# Fitting a nanobody to a redoxin's strands and loops

This site asks a binder to cover greasy side chains while satisfying the backbone hydrogen-bonding groups and charges scattered among them. The target is a redoxin domain-containing protein from a Bacteroidota bacterium, possibly just one domain of it. All structures here are computed, and the binding effects are plausible predictions, not measurements.

Target sequence: MKMSLITIVLSMIMFFGSTAQNTLGEIPNFILFNPDNTVFTNRNLAADRASLFVFFDVTCDHCQHAVSILSTRSKECEKLDIYLISLDNIASVNDFINKYGKDLVNRKNVIVLQDLMNQFIKNFKPNKYPSVYLYSPEKKLILHDEEDLDLEKLFTIISASKK

Starting nanobody: QVQLQESGGGLVQAGGSLRLTCALSERTSSDYQLGWFRQPPGKEREFVASLDWSDGDTHYTDSVKGRFTISRDNAENTLYLQMNSLKTEDTAVYYCAAVDLSFRRGERVKLYWGQGTQVTVSS

The two are predicted to dock like this:
């Protein structure tokens, strides 16, 4: 009966995934760049704050929508650090954020980063734009989401963490 | 401060091969991340390939996979890009880039760029 074989395979996959630290979602190693071309790595993350990584493309309509939601609801995000990550050149990224993320501009907890050497792509392996990753202050994955265009799961988690 | 000098560009017919060389001006530590980028005529600079100097791990943009090979020579302090099965779409100025990841905590380190070498692929 193929159901028994499928069940065994799924159990073995979940077992190995449960024992591997990689499946618990530690932040992968990354090499990203600040707008001034200085390097930003895991060593630059704040030790006591949650991290929201937003991987986006400046020509992506869903990315425009996601960034506009983050902008509109930016006051709800003050306790976490937001990393806006793109493969695009900094001039295009700045234009994009000024158009769709106006309330994110000049916030101390919002950092723009470029993936100049495809390290985010290589190590995080996002499947589409936008791709959203929320990590705890202990740098454990809380949420990876590429499907919820309105970011409601994200904001539900943010709201719950206030307690 | 490391300086990068590309060479090996030129004119080549489609289907041909070319090998780019990037000489680094100083002995590198084992913690360099290196890459090749290109800027096609009238377009923005785009990523081609990267190499982690410490473990030799490589990554390629999809359009060059299977045709281009990034490699290194530690004794010569040199990065290579072997370009095979060249297409007219590969015509660009090719840049070498490097970052030294052995920096001290709190030290600001920049990505360094070469001056570029022209590759022209004729039909």
């Amino acid at each position: 009966m193929k159901m028994s074989l499928i069940t065994i395979v799924l159990s073995m996959i979940m077992f190995f995934g449960s024992t591997a630290q990689n499946t618990l979602g530690e932040i992968p190693n990354f090499i990203l760049f600040n707008p001034d071309n200085t390097v930003f790595t895991n060593r630059n993350l704040a030790a006591d704050r949650a991290s929201l990584f937003v991987f986006f493309d400046v020509t992506c309509d869903h990315c425009q929508h996601a960034v506009s939601i983050l902008s509109t609801r930016s006051k709800e995000c003050e306790k976490l650090d937001i990393y806006l990550i793109s493969l695009d050149n900094i001039a295009s990224v700045n234009d994009f954020i000024n158009k769709y993320g106006k309330d994110l501009v000049n916030r101390k907890n919002v950092i723009v980063l470029q993936d100049l050497m495809n390290q985010f792509i290589k190590n995080f392996k996002p499947n589409k734009y936008p791709s959203v990753y929320l990590y705890s202050p202990e740098k454990k994955l809380i949420l990876h989401d590429e499907e919820d265009l309105d970011l409601e799961k994200l904001f539900t988690i943010i709201s719950a963490s206030k307690k | 401060q490391v300086q990068l000098q590309e060479s090996g560009g030129g004119l080549v017919q489609a289907g041909g091969s070319l090998r780019l060389t990037c000489a680094l001006s100083e002995r590198t530590s084992s913690d360099y991340q290196l890459g090749w980028f290109r800027q096609p005529p009238g377009k923005e600079r785009e990523f081609v390939a990267s190499l982690d100097w410490s473990d030799g791990d490589t990554h390629y943009t999809d359009s060059v996979k299977g045709r281009f090979t990034i490699s290194r020579d530690n004794a010569e302090n040199t990065l290579y890009l072997q370009m095979n099965s060249l297409k007219t779409e590969d015509t660009a100025v090719y840049y070498c880039a490097a970052v030294d990841l052995s920096f001290r905590r709190g030290e600001r380190v920049k990505l360094y760029w070469g001056q570029g070498t022209q590759v022209t692929v004729s039909s």

Numbering runs sequentially along each chain, not by an antibody scheme. At the start, the nanobody's CDR3 loop lies along the target's Asn37 to Val39 strand, while its CDR1, CDR2 and framework meet the stretch from Leu116 to Lys122. Each trial modifies the incumbent, the best design so far.

## Val109Pro

What does proline do in CDR3? Predicted binding is about the same, so the starting design stays. Proline keeps the backbone hydrogen bond to target Val39 and adds side-chain contact with it, for no apparent net gain.

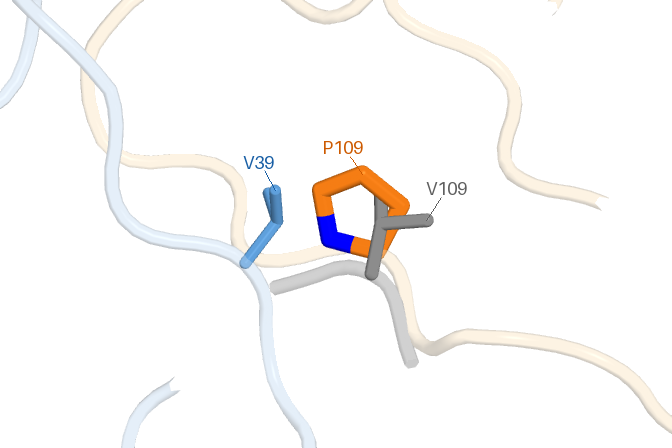
Val109Pro beside target Val39, with the old side chain gray, the new one orange and target residues blue. The close-ups each come from a single predicted structure, whose polar contacts are dashed; the text goes by what most predictions agree on, which may be fewer bonds.

## Leu34Tyr/Leu101Phe

How do aromatic rings fare in CDR1 and CDR3? Predicted binding is far weaker, and the pair is dropped. Leu34 only grazes target Met117, while Leu101 rests against target Ile31. The variant yields no reliable pose. Crowding is possible, but neither change can be singled out.

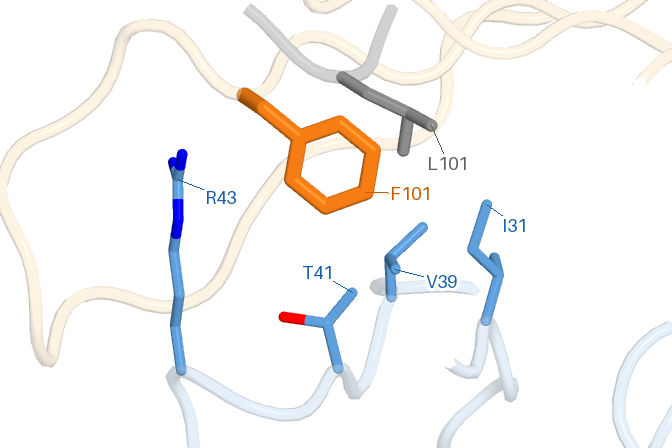
Leu101Phe with target Ile31, Val39, Thr41 and Arg43.

## Leu34Val

What about a smaller side chain at 34? Predicted binding is stronger, making this the incumbent. Valine also just brushes target Met117, but the binder's Phe103 gains side-chain contact with target Arg43, and its Leu111 reaches Met117. The benefit seems indirect, perhaps from CDR3 settling differently.

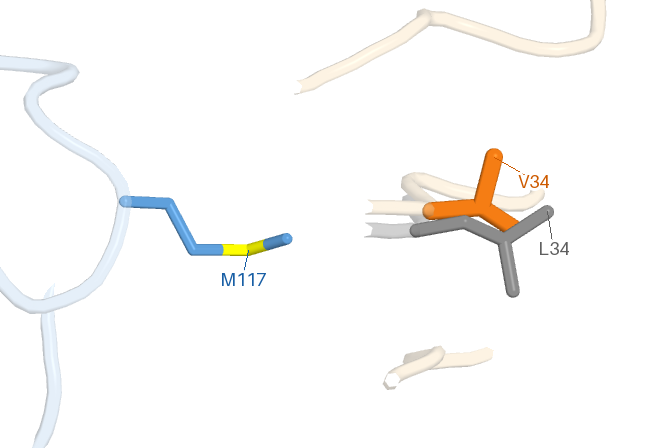
Leu34Val near target Met117.

## Leu101Ile

Does the branching at 101 matter? Isoleucine gives weaker predicted binding, so leucine stays. Both touch target Ile31, but the contacts just gained by the binder's Phe103 and Leu111 disappear. A branch nearer the backbone may shift the loop.

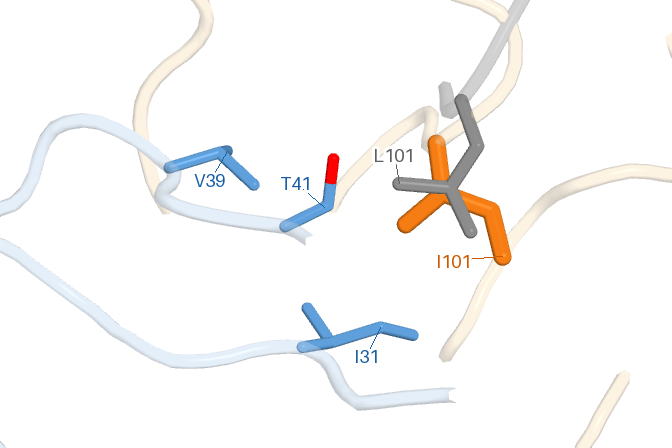
Leu101Ile with target Ile31, Val39 and Thr41.

## Asp57His/Phe103Asn

What follows from replacing a CDR2 acid and a CDR3 ring? Binding is predicted to be much weaker, and the incumbent stands. Asp57 forms a salt bridge with target Lys122. Phe103 lies against target Val39 and Arg43, and has a backbone hydrogen bond with the latter. No dependable pose emerges, and losing either the charge or the ring could be responsible.

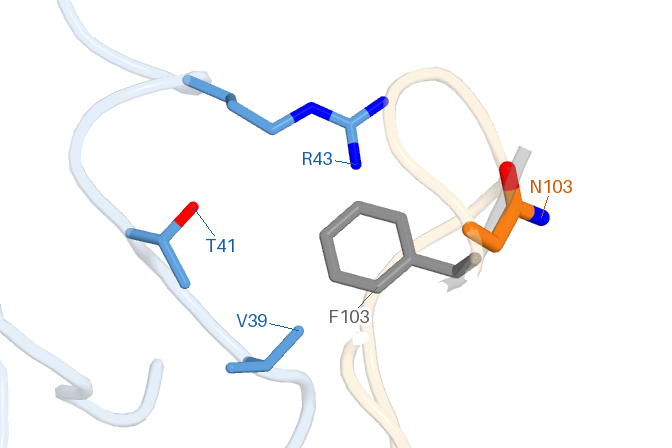
Phe103Asn with target Val39, Thr41 and Arg43, the variant laid onto the earlier design's pose.

## Val99Thr

How does a hydroxyl fare at this CDR3 position? Predicted binding weakens, and valine is kept. Threonine still meets target Val39, which gains the binder's Val109 as a partner but loses its Phe103. A polar group probably suits this greasy spot less well than a methyl.

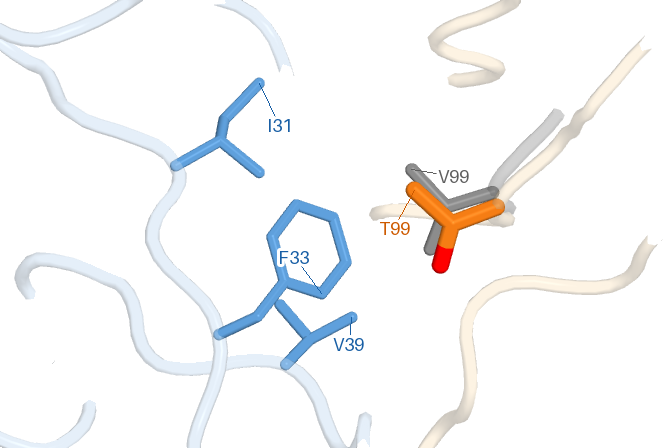
Val99Thr with target Ile31, Phe33 and Val39.

## Asp100Asn/Val109Pro

What happens when proline returns alongside the removal of a CDR3 charge? The pair strengthens predicted binding and is carried forward. Neither Asp100 nor Asn100 touches the target steadily. Pro109 again adds contact with target Val39, and the binder's Val99 now reaches target Phe33. Proline alone was neutral before Leu34Val and Asn100 is never tested alone, so the credit cannot be divided.

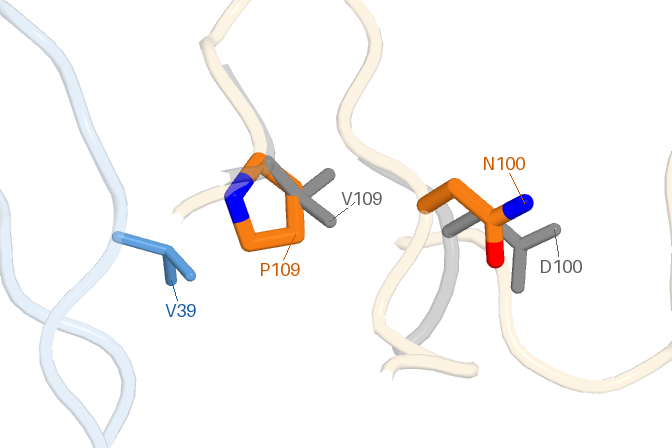
Asp100Asn/Val109Pro with target Val39.

## Leu101Trp

How does the largest side chain do at 101? Predicted binding is far weaker, so leucine remains. Its contact with target Ile31 gives way to a model with no trustworthy pose. Together with the isoleucine result, this suggests a space that is particular about size and shape.

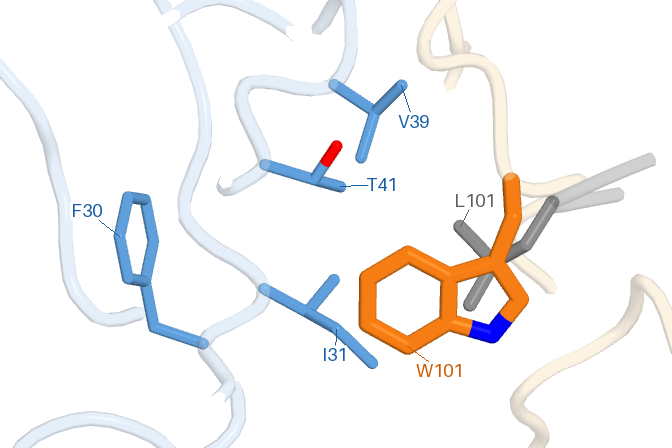
Leu101Trp with target Phe30, Ile31, Val39 and Thr41, the variant laid onto the earlier design's pose.

## Arg108Gln

Can a neutral amide stand in for this CDR3 arginine? The result is much weaker predicted binding, and arginine stays. In the incumbent it makes a salt bridge with target Asp36 and a hydrogen bond to target Thr38. Glutamine merely touches Thr38, and the binder's Val99 loses target Phe33. Arginine's charge and reach both seem useful.

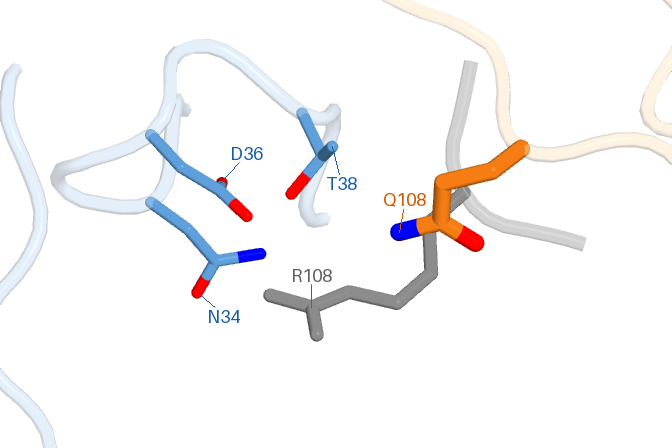
Arg108Gln with target Asn34, Asp36 and Thr38.

## Pro109Glu

What does an acid do at 109? Predicted binding drops sharply, and the change is discarded. The backbone hydrogen bond to target Val39 survives, but the side-chain contact goes, as does the binder's Val99 contact with target Phe33. A charge is probably a poor neighbor for Val39.

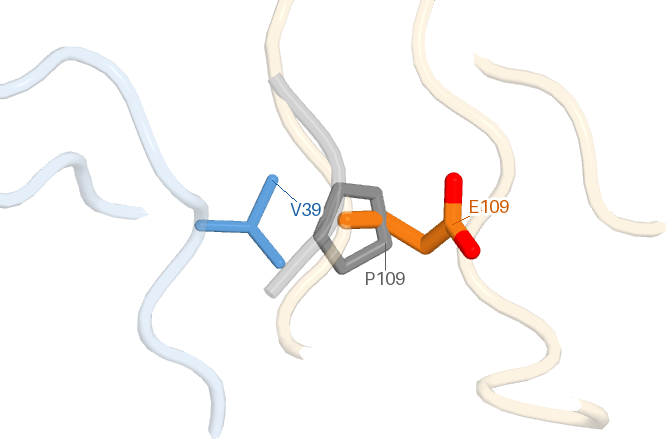
Pro109Glu beside target Val39.

## Pro109Ser

And a small, uncharged polar residue? Serine gives weaker predicted binding, so proline stays. Again only the backbone bond to target Val39 remains, and the binder's Arg108 loses its salt bridge to target Asp36 and hydrogen bond to Thr38. Since valine earlier matched proline, nonpolar character may matter more here than the ring itself.

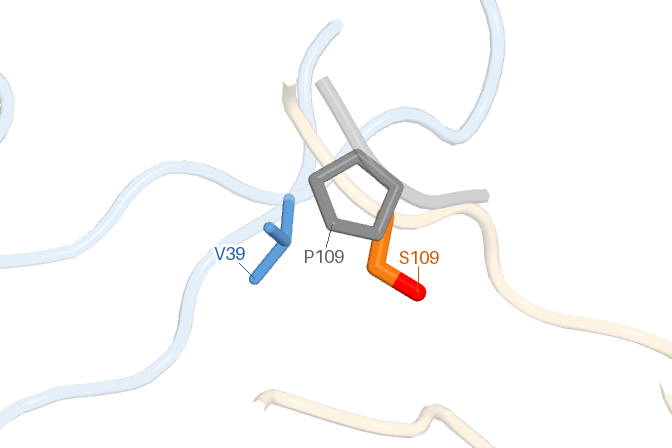
Pro109Ser beside target Val39.

## Lys110Ser/Leu111Val

What comes of shortening adjacent CDR3 side chains? Predicted binding is far weaker, leaving the incumbent in place. Lys110 leans on target Thr38, while Leu111 meets target Phe33 and pairs its backbone with Asn37. The variant has no convincing pose. Lost reach is a plausible cause, at either position or both.

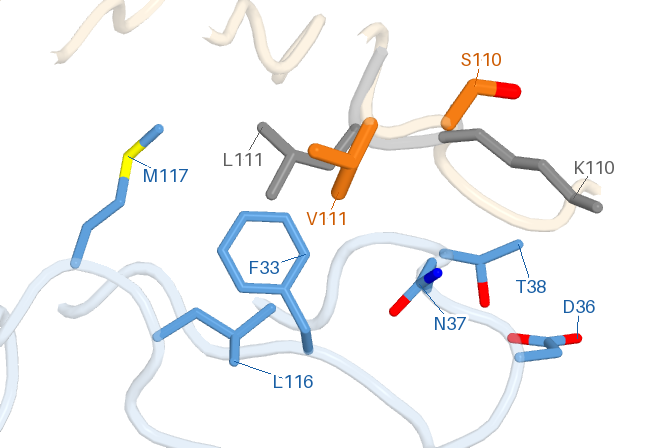
Lys110Ser/Leu111Val with target Phe33, Asp36, Asn37, Thr38, Leu116 and Met117, the variant laid onto the earlier design's pose.

## Gln33Phe

How does a ring compare with an amide in CDR1? Predicted binding is stronger, and this becomes the incumbent. Glutamine by now touches only target Ile31, whereas phenylalanine spans Ile31, Met117 and Gln119. The binder's Ser50 also gains a hydrogen bond to Gln119. The ring likely covers this largely nonpolar patch better.

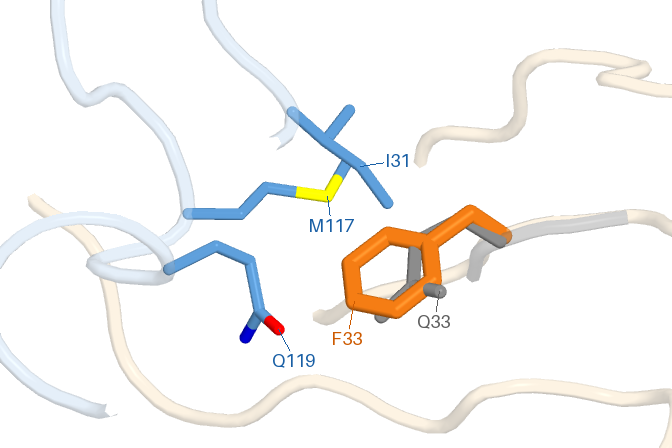
Gln33Phe with target Ile31, Met117 and Gln119.

## Val99Leu/Pro109Gln

What about longer side chains at 99 and 109? Together they weaken predicted binding and are set aside. Leu99 keeps target Phe33 and Val39, but Gln109 retains only its backbone bond to Val39. The binder's Phe103 loses its hydrogen bond to target Arg43, and its Leu111 loses both target Met117 and the backbone bond to Asn37. This fits the other polar substitutions at 109, though leucine may contribute.

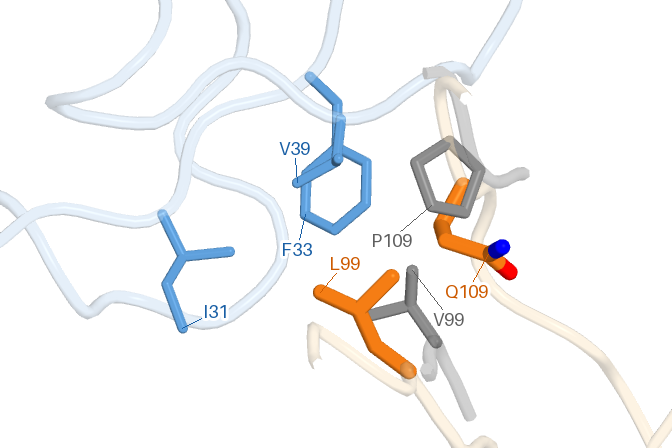
Val99Leu/Pro109Gln with target Ile31, Phe33 and Val39.

## Gly35Phe

What does a ring do in place of this CDR1 glycine? Binding is predicted to be far weaker, so glycine stays. Glycine hardly reaches target Met117, while phenylalanine contacts both it and target Phe33. New contacts also appear for the binder's Phe37, His59 and Phe103. However, the binder's Phe33 loses target Met117 and Gln119, and its Phe37 loses Met117. The added bulk seems to displace well-seated neighbors.

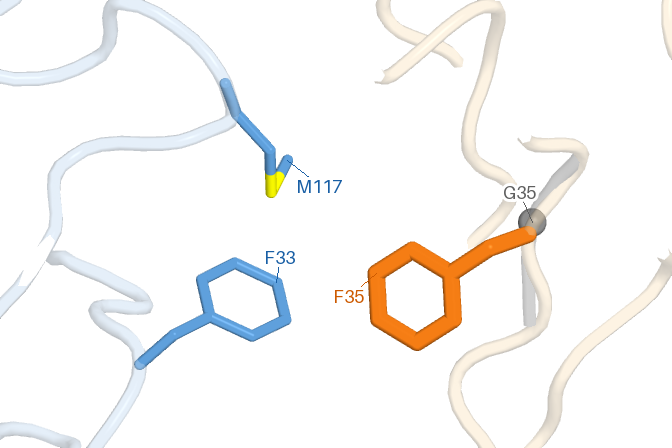
Gly35Phe with target Phe33 and Met117, the old binder laid onto the new pose.

## The resulting design

The best design carries Gln33Phe/Leu34Val/Asp100Asn/Val109Pro. Its predicted binding is far stronger than the starting nanobody's, and its interface is modelled with confidence.

Final nanobody: QVQLQESGGGLVQAGGSLRLTCALSERTSSDYFVGWFRQPPGKEREFVASLDWSDGDTHYTDSVKGRFTISRDNAENTLYLQMNSLKTEDTAVYYCAAVNLSFRRGERPKLYWGQGTQVTVSS

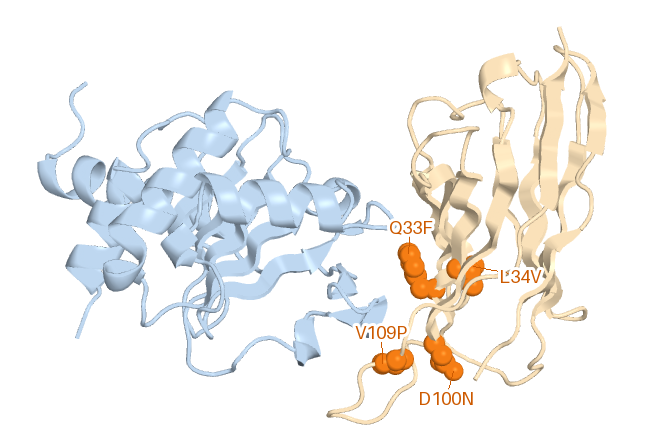
The final complex, target pale blue and binder pale orange, with side chains that differ from the start as orange spheres.

## What this target wants

The predictions favor nonpolar cover for target Ile31 and Met117: an aromatic ring at binder position 33 and leucine at 101, supported by the framework's Phe37 and Phe47. Nearby, they favor valine at 34 and glycine at 35.

Along the target's strand, the favored binder has valine at 99, a compact nonpolar residue such as proline at 109, and backbone hydrogen bonds from 109 and 111. Asn100 accompanies the proline without steadily touching the target. Arginine is preferred to glutamine at 108, although its salt bridge is absent from the final model. The binder's Asp57, Phe103, Lys110 and Leu111 look worth keeping, but were only changed in pairs.

The predictions disfavor large rings at binder positions 35 and 101, isoleucine at 101, and polar side chains at 99 and 109 beside target Val39. A new contact seems most useful when its neighbors stay seated.